Shaping an antibody against the immunity protein Tdi1

A loop phenylalanine, next to a glutamate and near a largely hydrophobic stretch of helix, marks this site on a bacterial T6SS immunity protein Tdi1 C-terminal domain-containing protein. The binder is an antibody Fv. Every structure here is predicted, and every binding outcome is inferred from those models rather than measured.

Target sequence: MTLLEAVRNHWSWKGFEAVEILGFNSFGNLLVRSSSDQVWRIIPEELDARRVAGTLAEFESIRSDPEFLRDWDMAALLDVARTTLGPLSGGQFYCLEFPAVLGGAYDASNLALIDSAELIESSGDMARQIDQLPDGTRVRLVD

Starting antibody: VH: EVKLLESGPGLVQPSQTLSLTCTVSGFPLALYEISWVRQPPGKGLEWIAAILLLNLKRYNSALKSRLSINRDTSKSQVFLKMNSLQTEDTAIYFCTRTSFLSNDEYWGPGTMVTVSS VL: DIQMTQSPPSLSASLGDKVTITCQASQDIGNYFAWYQQKPGKAPRQLIRYAGNVSLGTPSRFSGSGSGRDFSFSISNVASEDIASYYCLQFFRNQTFGAGTKLEIK

Modelled complex:
């Protein structure tokens, strides 16, 4: 399964139709162009997808913004991941074993290697499950 | 209400493969870790395997070569396979949803597996 | 996997006694450590997590302490309902139970 197929199959419930992967970081954050020319970010550790720009043209200025790049690069966690787990192989991402939105720590004790498609599939399914929960139930999950 | 229920074959012969199912209800399986723990008669607890979030898997190192854990979140089921059974694999097998981040811990009642020729 | 050496294997106590059970880990596990109670014929129950954090429904006479490699569990004012086996558990990596301690009342 390609990353684009994984996004289409497991993240389309967010209300966008992915047509192109524009890029990814080492933690499986994806930048995705939709059929309506929006740019979305898949954020596995937050179990969320967010619209970054209303058009690809708008995104071109955003992608060079130092604040965006600082958040996107995740440099401090990446250094920890490389030291703890070694370099990535093809078809892999680093991940938090327990997603941060559910209380997982951003440190070496909570890092793993994962198949790239598996991360996108599983995080999308988890995010869908959380979105379907009543608000009070969501608080208990992250408590 | 959170519930876990183990099911398995009861009696199996040495060298066969054990297949156990943990059926859960009252929570979305995709959001929780499930472990298997066994207890031979009159003996202590032994952790066997876990299926974590993101479908990550962990195994007891001594048993790892014989174990496989999987799940089907759409059916709310977790599966444990153990190959090459021997009589010392006779035990009660529990599935559990334990959490060390919260006070929520749930165990199934366990299922007895007897390995005998 | 990390080995857990639990002592003693059995205890005999009078009602009202204070008892202490210990576990030693084969490596530093921080506070990724828990205590479990198992009554005859029943599934185990978590009493304490993160070495000293009392879990829901655990009586206040139960306590735990320690970090790193050395951990202890105490029951003050032992009661008849405390007749059980007690197990330590490390959850730093793959989980490992201690061998257990059987508590009996004289």
């Amino acid at each position: 399964m390609t990353l684009l197929e994984a996004v289409r199959n497991h993240w389309s419930w967010k209300g966008f139709e992915a047509v192109e992967i524009l890029g990814f970081n080492s933690f499986g954050n994806l930048l995705v162009r939709s059929s309506s020319d929006q740019v979305w970010r898949i954020i596995p550790e937050e179990l969320d997808a967010r619209r970054v720009a209303g058009t690809l043209a708008e995104f071109e200025s955003i992608r060079s913004d130092p604040e965006f790049l600082r958040d996107w690069d995740m440099a401090a966690l990446l250094d920890v991941a490389r030291t703890t787990l070694g370099p990535l192989s093809g078809g892999q991402f680093y991940c938090l074993e327990f997603p941060a939105v559910l209380g997982g720590a951003y440190d070496a004790s909570n890092l793993a290697l994962i198949d790239s498609a598996e991360l996108i599939e599983s995080s999308g399914d988890m995010a869908r499950q959380i979105d379907q929960l009543p608000d009070g139930t969501r608080v208990r999950l992250v408590d | 209400e959170v519930k876990l229920l183990e099911s398995g074959p009861g009696l199996v012969q040495p060298s066969q493969t054990l297949s156990l199912t943990c059926t859960v209800s009252g929570f979305p399986l995709a959001l929780y870790e499930i472990s298997w723990v066994r207890q031979p008669p009159g003996k202590g607890l032994e952790w066997i395997a876990a299926i974590l979030l993101l479908n990550l898997k962990r195994y007891n190192s001594a048993l790892k070569s014989r174990l496989s854990i999987n799940r089907d979140t759409s059916k709310s089921q977790v599966f444990l396979k153990m190959n090459s059974l021997q009589t010392e694999d006779t035990a009660i097998y529990f599935c559990t949803r334990t959490s060390f981040l919260s006070n929520d811990e749930y165990w199934g009642p366990g299922t007895m597996v007897t390995v005998s020729s | 996997d990390i080995q857990m050496t639990q002592s003693p294997p059995s205890l005999s106590a009078s009602l009202g006694d204070k008892v202490t059970i210990t576990c030693q880990a084969s490596q530093d596990i921080g506070n990724y450590f828990a205590w479990y109670q198992q009554k005859p014929g029943k599934a185990p129950r978590q009493l304490i997590r993160y070495a000293g954090n009392v879990s829901l429904g655990t009586p206040s006479r139960f306590s735990g302490s320690g970090s790193g490699r050395d951990f202890s569990f105490s029951i003050s004012n032992v009661a008849s309902e405390d007749i059980a086996s007690y197990y330590c558990l490390q959850f730093f990596r793959n989980q490992t139970f201690g061998a257990g301690t059987k508590l009996e009342i004289k």

Numbering runs sequentially along each chain. Antibody residues are marked heavy or light, and unmarked residues, such as that phenylalanine, F98, belong to the target. Each mutant is compared with the parent sequence, the best design up to that point.

Q: Heavy L53 touches F98, P99 and M126, while heavy F100 has no stable partner on the target. What do heavy L53P and F100A do together?

A: Predicted binding is improved, and both substitutions enter the parent sequence. The proline keeps F98 and M126, and the alanine reaches F98. Heavy E33 and L52 also meet that ring, although heavy L101 leaves it. Smaller side chains may let the loops settle around F98, but neither substitution can be credited alone.

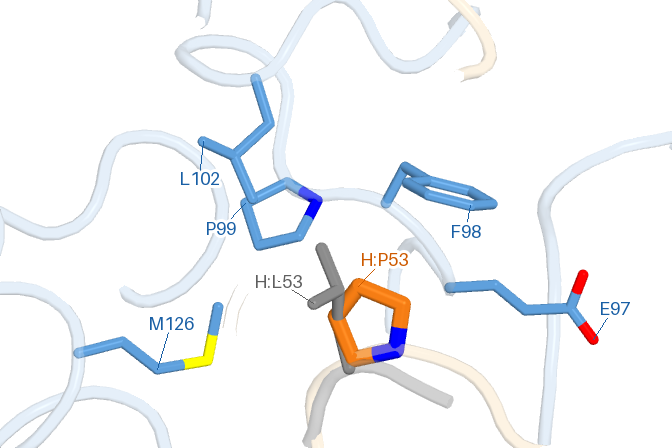
Heavy L53P near E97, F98, P99 and M126, with the old side chain gray, the new one orange and target residues blue. In every panel, a dashed line is a polar contact in that particular model; only those that persist from model to model count as bonds in the text.

Q: Heavy L31 contacts L102, M126, I130 and L141, heavy Y32 rests on L141, and heavy L54 lies against L119, S122, S123 and M126. How does a mutant with heavy L31F, Y32F and L54Y fare?

A: It is a better predicted binder and becomes the parent sequence. Heavy F31 adds Q129, and heavy F32 stays on L141. Heavy Y54 keeps the leucine's partners, adds P99 and I114, and hydrogen bonds to the P44 backbone. The larger rings plausibly fill this mostly nonpolar surface better, though their separate contributions are unknown.

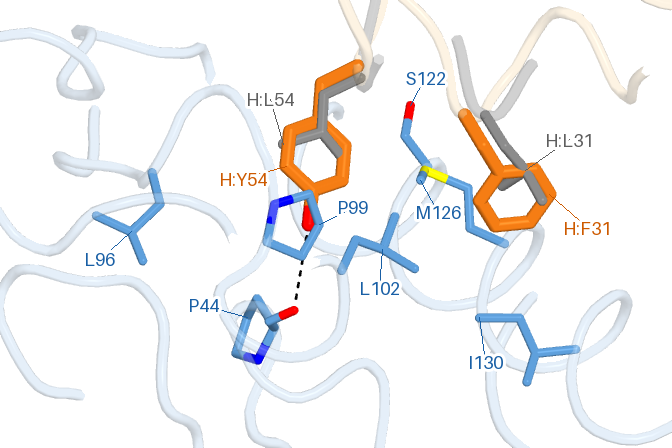
Heavy L54Y and L31F among P44, P99, L102, S122, M126 and I130.

Q: Heavy L56 sits against E97, A112 and I114. What follows from heavy L56K?

A: A large predicted loss, so the leucine stays. The lysine touches E97 without forming a salt bridge and hydrogen bonds to the L113 backbone, but it gives up A112 and I114. A charged group is probably a poor exchange for hydrophobic cover on this strand, even with a glutamate nearby.

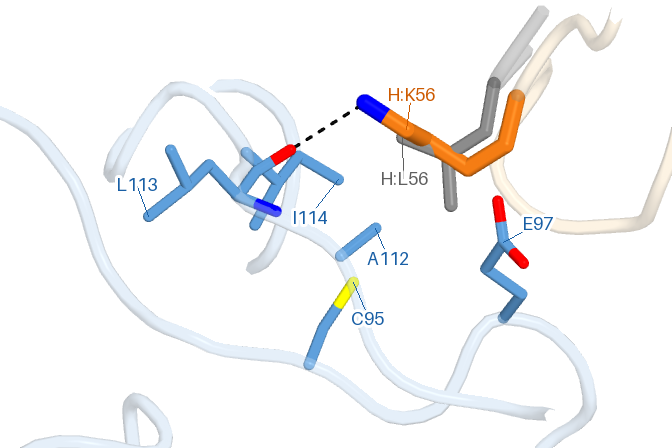
Heavy L56K beside E97, A112, L113 and I114.

Q: Heavy E33 touches F98, and heavy R58 makes a salt bridge with E97 and a hydrogen bond to the S109 backbone. What about heavy E33W with R58L?

A: The calculation disfavors the pair, and it is dropped. Both new side chains only graze E97, and their predecessors' interactions are gone. Leucine cannot replace arginine's charge pairing, which is a likely cost, but the bulky tryptophan may also fit badly.

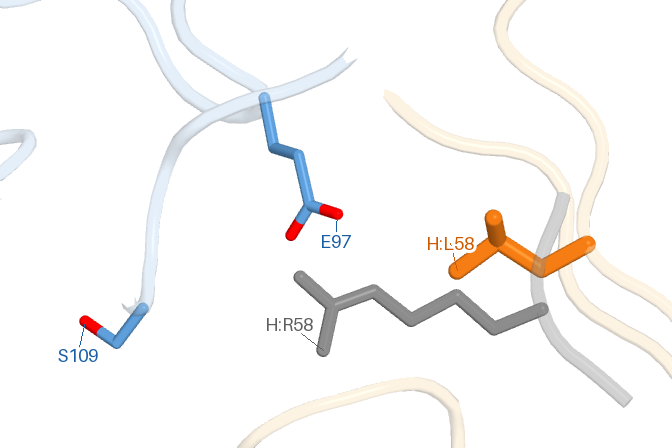
Heavy R58L with E97 and S109.

Q: Heavy F31 spans L102, M126, Q129, I130 and L141, heavy L56 covers E97, A112 and I114, and light Y32 hydrogen bonds to D107 and S109. Where do heavy F31I, heavy L56Y and light Y32H lead?

A: Predicted binding is essentially unchanged, and the parent sequence stands. Heavy I31 holds only M126 and I130. Heavy Y56 keeps E97 and A112 and trades I114 for a hydrogen bond to the L113 backbone, while light H32 preserves the bonds to D107 and S109. Each replacement may retain enough of the original chemistry, or gains and losses may cancel.

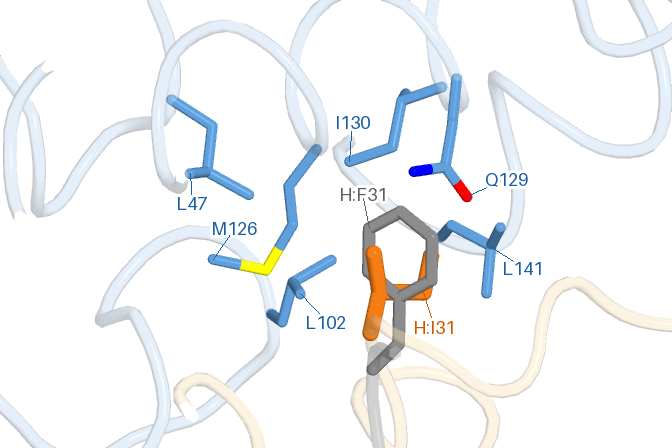
Heavy F31I near L102, M126, Q129, I130 and L141.

Q: Heavy A100 lies against F98, and light Y32 bonds with D107 and S109. What is the effect of heavy A100L plus light Y32F?

A: Predicted binding is reduced, and neither is kept. The leucine finds no lasting contact. Light F32 still touches S109, but without a hydroxyl it loses the hydrogen bonds. Either those missing bonds or the extra bulk near F98 could be responsible.

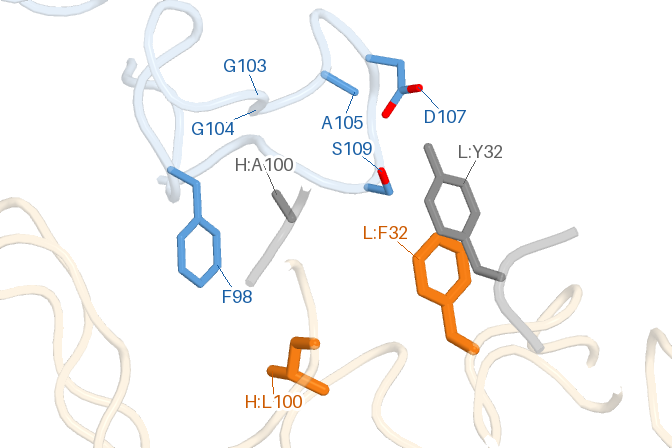
Light Y32F and heavy A100L with F98, G103, D107 and S109.

Q: Heavy F31 covers the patch around M126 and I130, heavy S102 hydrogen bonds to the D143 backbone, and light F92 rests on A108 and S109. How do heavy F31V, heavy S102P and light F92E compare?

A: This mutant is a much poorer predicted binder and is set aside. The valine misses Q129 and L141, the proline has no consistent partner, and the glutamate only brushes S109. A new salt bridge from light R93 to E97 apparently cannot offset losses spread across the interface.

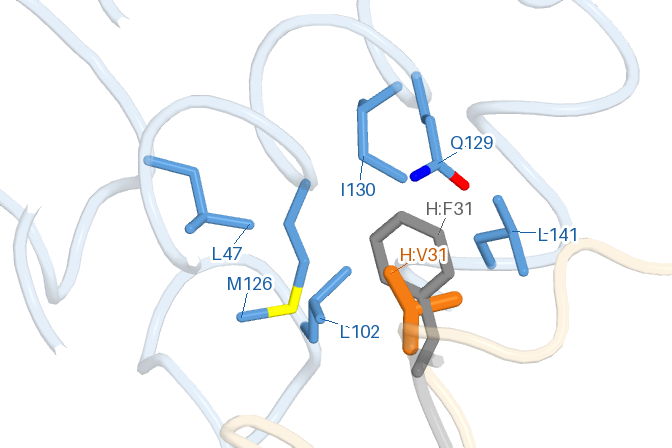
Heavy F31V beside L102, M126, Q129, I130 and L141.

Q: Heavy E33 sits against the ring of F98. What does heavy E33M do alone?

A: It brings a predicted gain and joins the parent sequence. Methionine touches the same F98, so the contacts alone do not explain the result. A flexible, nonpolar chain probably suits the ring better than a carboxylate, which is costly to withdraw from water.

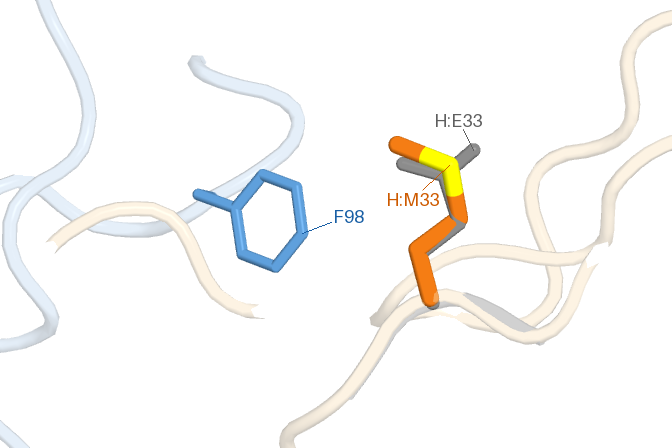
Heavy E33M next to F98.

Q: Heavy Y54 bonds to the P44 backbone and nestles among P99, I114, L119, S122, S123 and M126. What happens with heavy Y54R?

A: Predicted binding stays about level, and tyrosine is retained. Arginine preserves the P44 bond and most of the packing, loses M126 and hydrogen bonds to S123. Its long chain and flat, polar tip seem able to do much of the tyrosine's job.

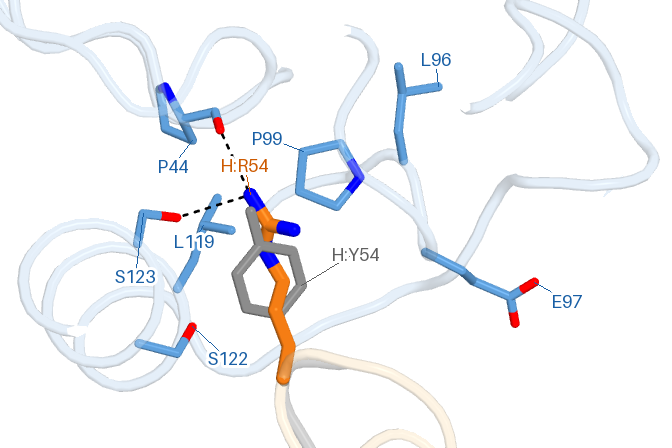
Heavy Y54R among P44, P99, L119, S122 and S123.

Q: Heavy F31 now touches L102, M126, Q129 and I130, and heavy R58 pairs with E97. What comes of heavy F31E with R58N?

A: Predicted binding is sharply reduced, and the parent sequence stays. The model cannot place this antibody reliably, so no new contacts can be described. Facing a hydrophobic patch with an acid and removing the charged partner of E97 are both plausible causes.

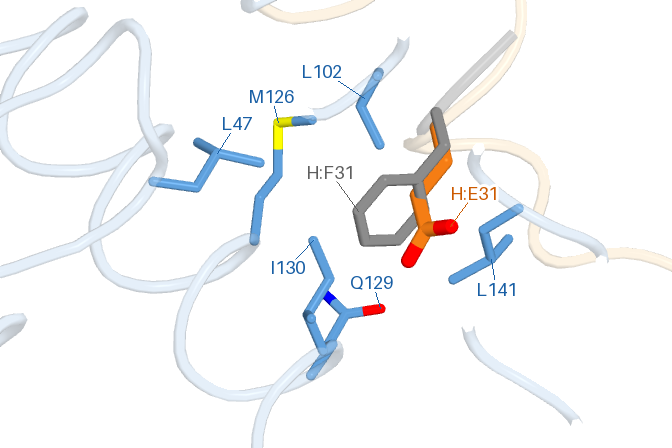
Heavy F31E, laid onto the pose of the parent sequence, near L102, M126, Q129 and I130.

Q: Heavy P53 touches F98, heavy S99 has no regular partner, and heavy L101 meets L102, G103 and V142. How do heavy P53A, S99D and L101T perform?

A: The combination is disfavored by the calculation and goes no further. The alanine keeps F98 and adds M126, while the aspartate skims D143. The threonine keeps G103 and bonds to the V142 backbone but loses L102. Repulsion between the aspartates or thinner hydrophobic contact could account for the loss.

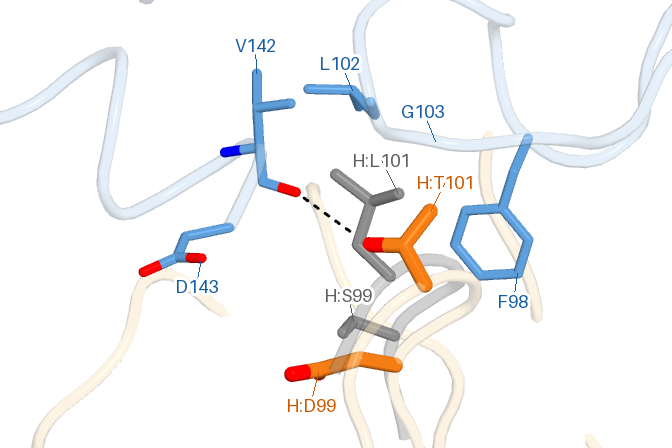
Heavy L101T and S99D with L102, G103, V142 and D143.

Q: Heavy Y54 combines its P44 hydrogen bond with broad contact on P99, I114 and the helix carrying M126. What is the result of heavy Y54F?

A: There is no clear predicted change, so tyrosine remains. Phenylalanine loses the hydrogen bond, keeps all the packing partners and adds L47. Taken with the arginine mutant, this suggests that filling the pocket matters more than the hydroxyl.

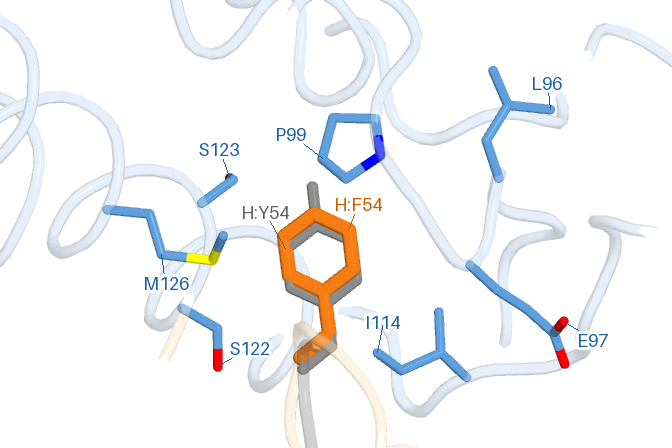
Heavy Y54F among P99, I114, S122, S123 and M126.

Q: Heavy L52 touches E97, and light Y32 both leans on and hydrogen bonds to D107 and S109. What do heavy L52V and light Y32A bring?

A: The predicted loss is large, and both are discarded. The valine still reaches E97, whereas the alanine loses its hold on the target. That points toward the light chain substitution, although this mutant does not isolate it.

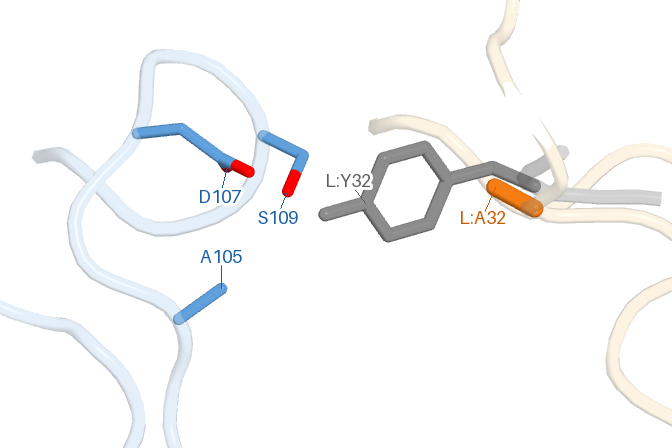
Light Y32A near A105, D107 and S109.

Q: Heavy L56 contacts E97, A112 and I114, and heavy A100 sits against F98 and G103. What about heavy L56G with A100L?

A: They make a poorer predicted binder, leaving the parent sequence in place. Glycine loses A112 and I114 and scarcely reaches E97. Heavy L100 keeps the alanine's partners, but heavy M33 comes off F98 and light Y32 loses its bond to S109. The uncovered strand, crowding around F98, or both may be the cause.

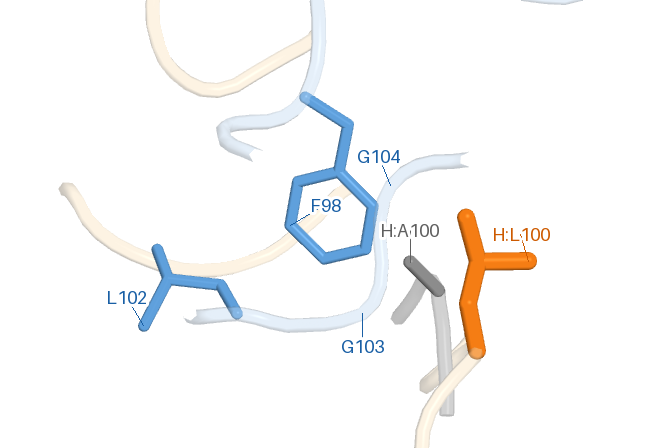
Heavy A100L beside F98, L102, G103 and G104.

Q: Heavy P28 rests on L141, and heavy L101 on L102, G103 and V142. How do heavy P28Q and L101H turn out?

A: Predicted binding is much the same, and neither is adopted. The glutamine leaves L141 for glancing contact with Q129 and L133. The histidine keeps only G103 but hydrogen bonds to its backbone, which may compensate for the lost packing.

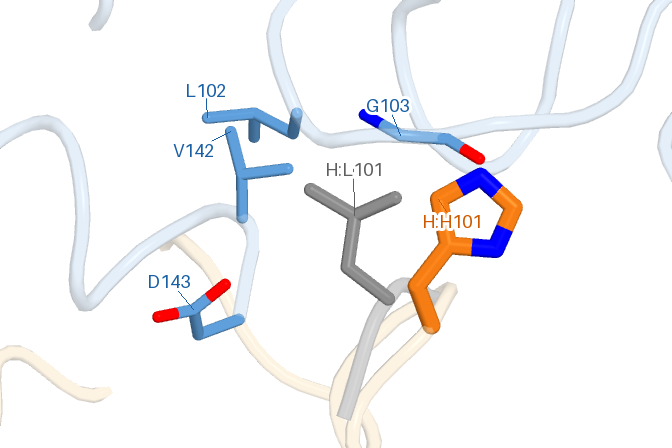
Heavy L101H with L102, G103, V142 and D143.

The best design overall carries heavy L31F, Y32F, E33M, L53P, L54Y and F100A, with the light chain unaltered. It is a far better predicted binder than the starting antibody, and its interface is modelled with confidence.

Final antibody: VH: EVKLLESGPGLVQPSQTLSLTCTVSGFPLAFFMISWVRQPPGKGLEWIAAILPYNLKRYNSALKSRLSINRDTSKSQVFLKMNSLQTEDTAIYFCTRTSALSNDEYWGPGTMVTVSS VL: DIQMTQSPPSLSASLGDKVTITCQASQDIGNYFAWYQQKPGKAPRQLIRYAGNVSLGTPSRFSGSGSGRDFSFSISNVASEDIASYYCLQFFRNQTFGAGTKLEIK

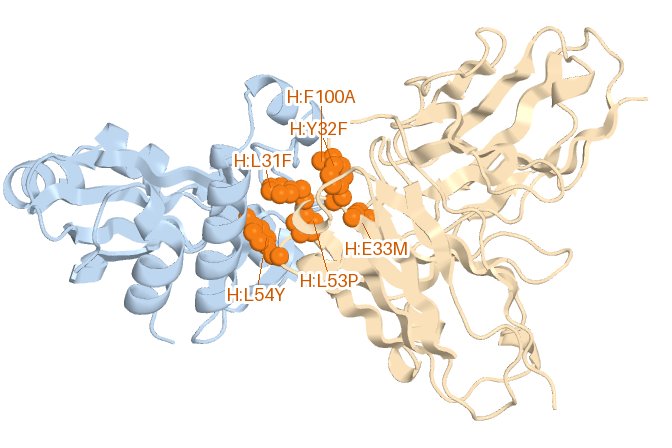
The whole final complex, with the target pale blue, the antibody pale orange and the side chains that differ from the start as orange spheres.

The predictions favor a nonpolar surround for F98, formed by heavy M33, P53 and A100. Of all the retained substitutions, only the methionine shows its benefit in isolation. Beside M126 they favor a sizeable hydrophobic residue at heavy 31 and a large side chain at heavy 54, where tyrosine, phenylalanine and arginine do about equally well. Heavy 56 appears to need an uncharged residue big enough to cover the strand near A112. The favored polar anchors are heavy R58, paired with E97, and a ring at light 32 that can hydrogen bond to D107 and S109, such as tyrosine or possibly histidine.

The clearest thing to avoid is lysine at heavy 56. Mutants with several substitutions argue, less directly, against acids at heavy 31, heavy 99 and light 92, against leucine at heavy 100, and against removing either polar anchor.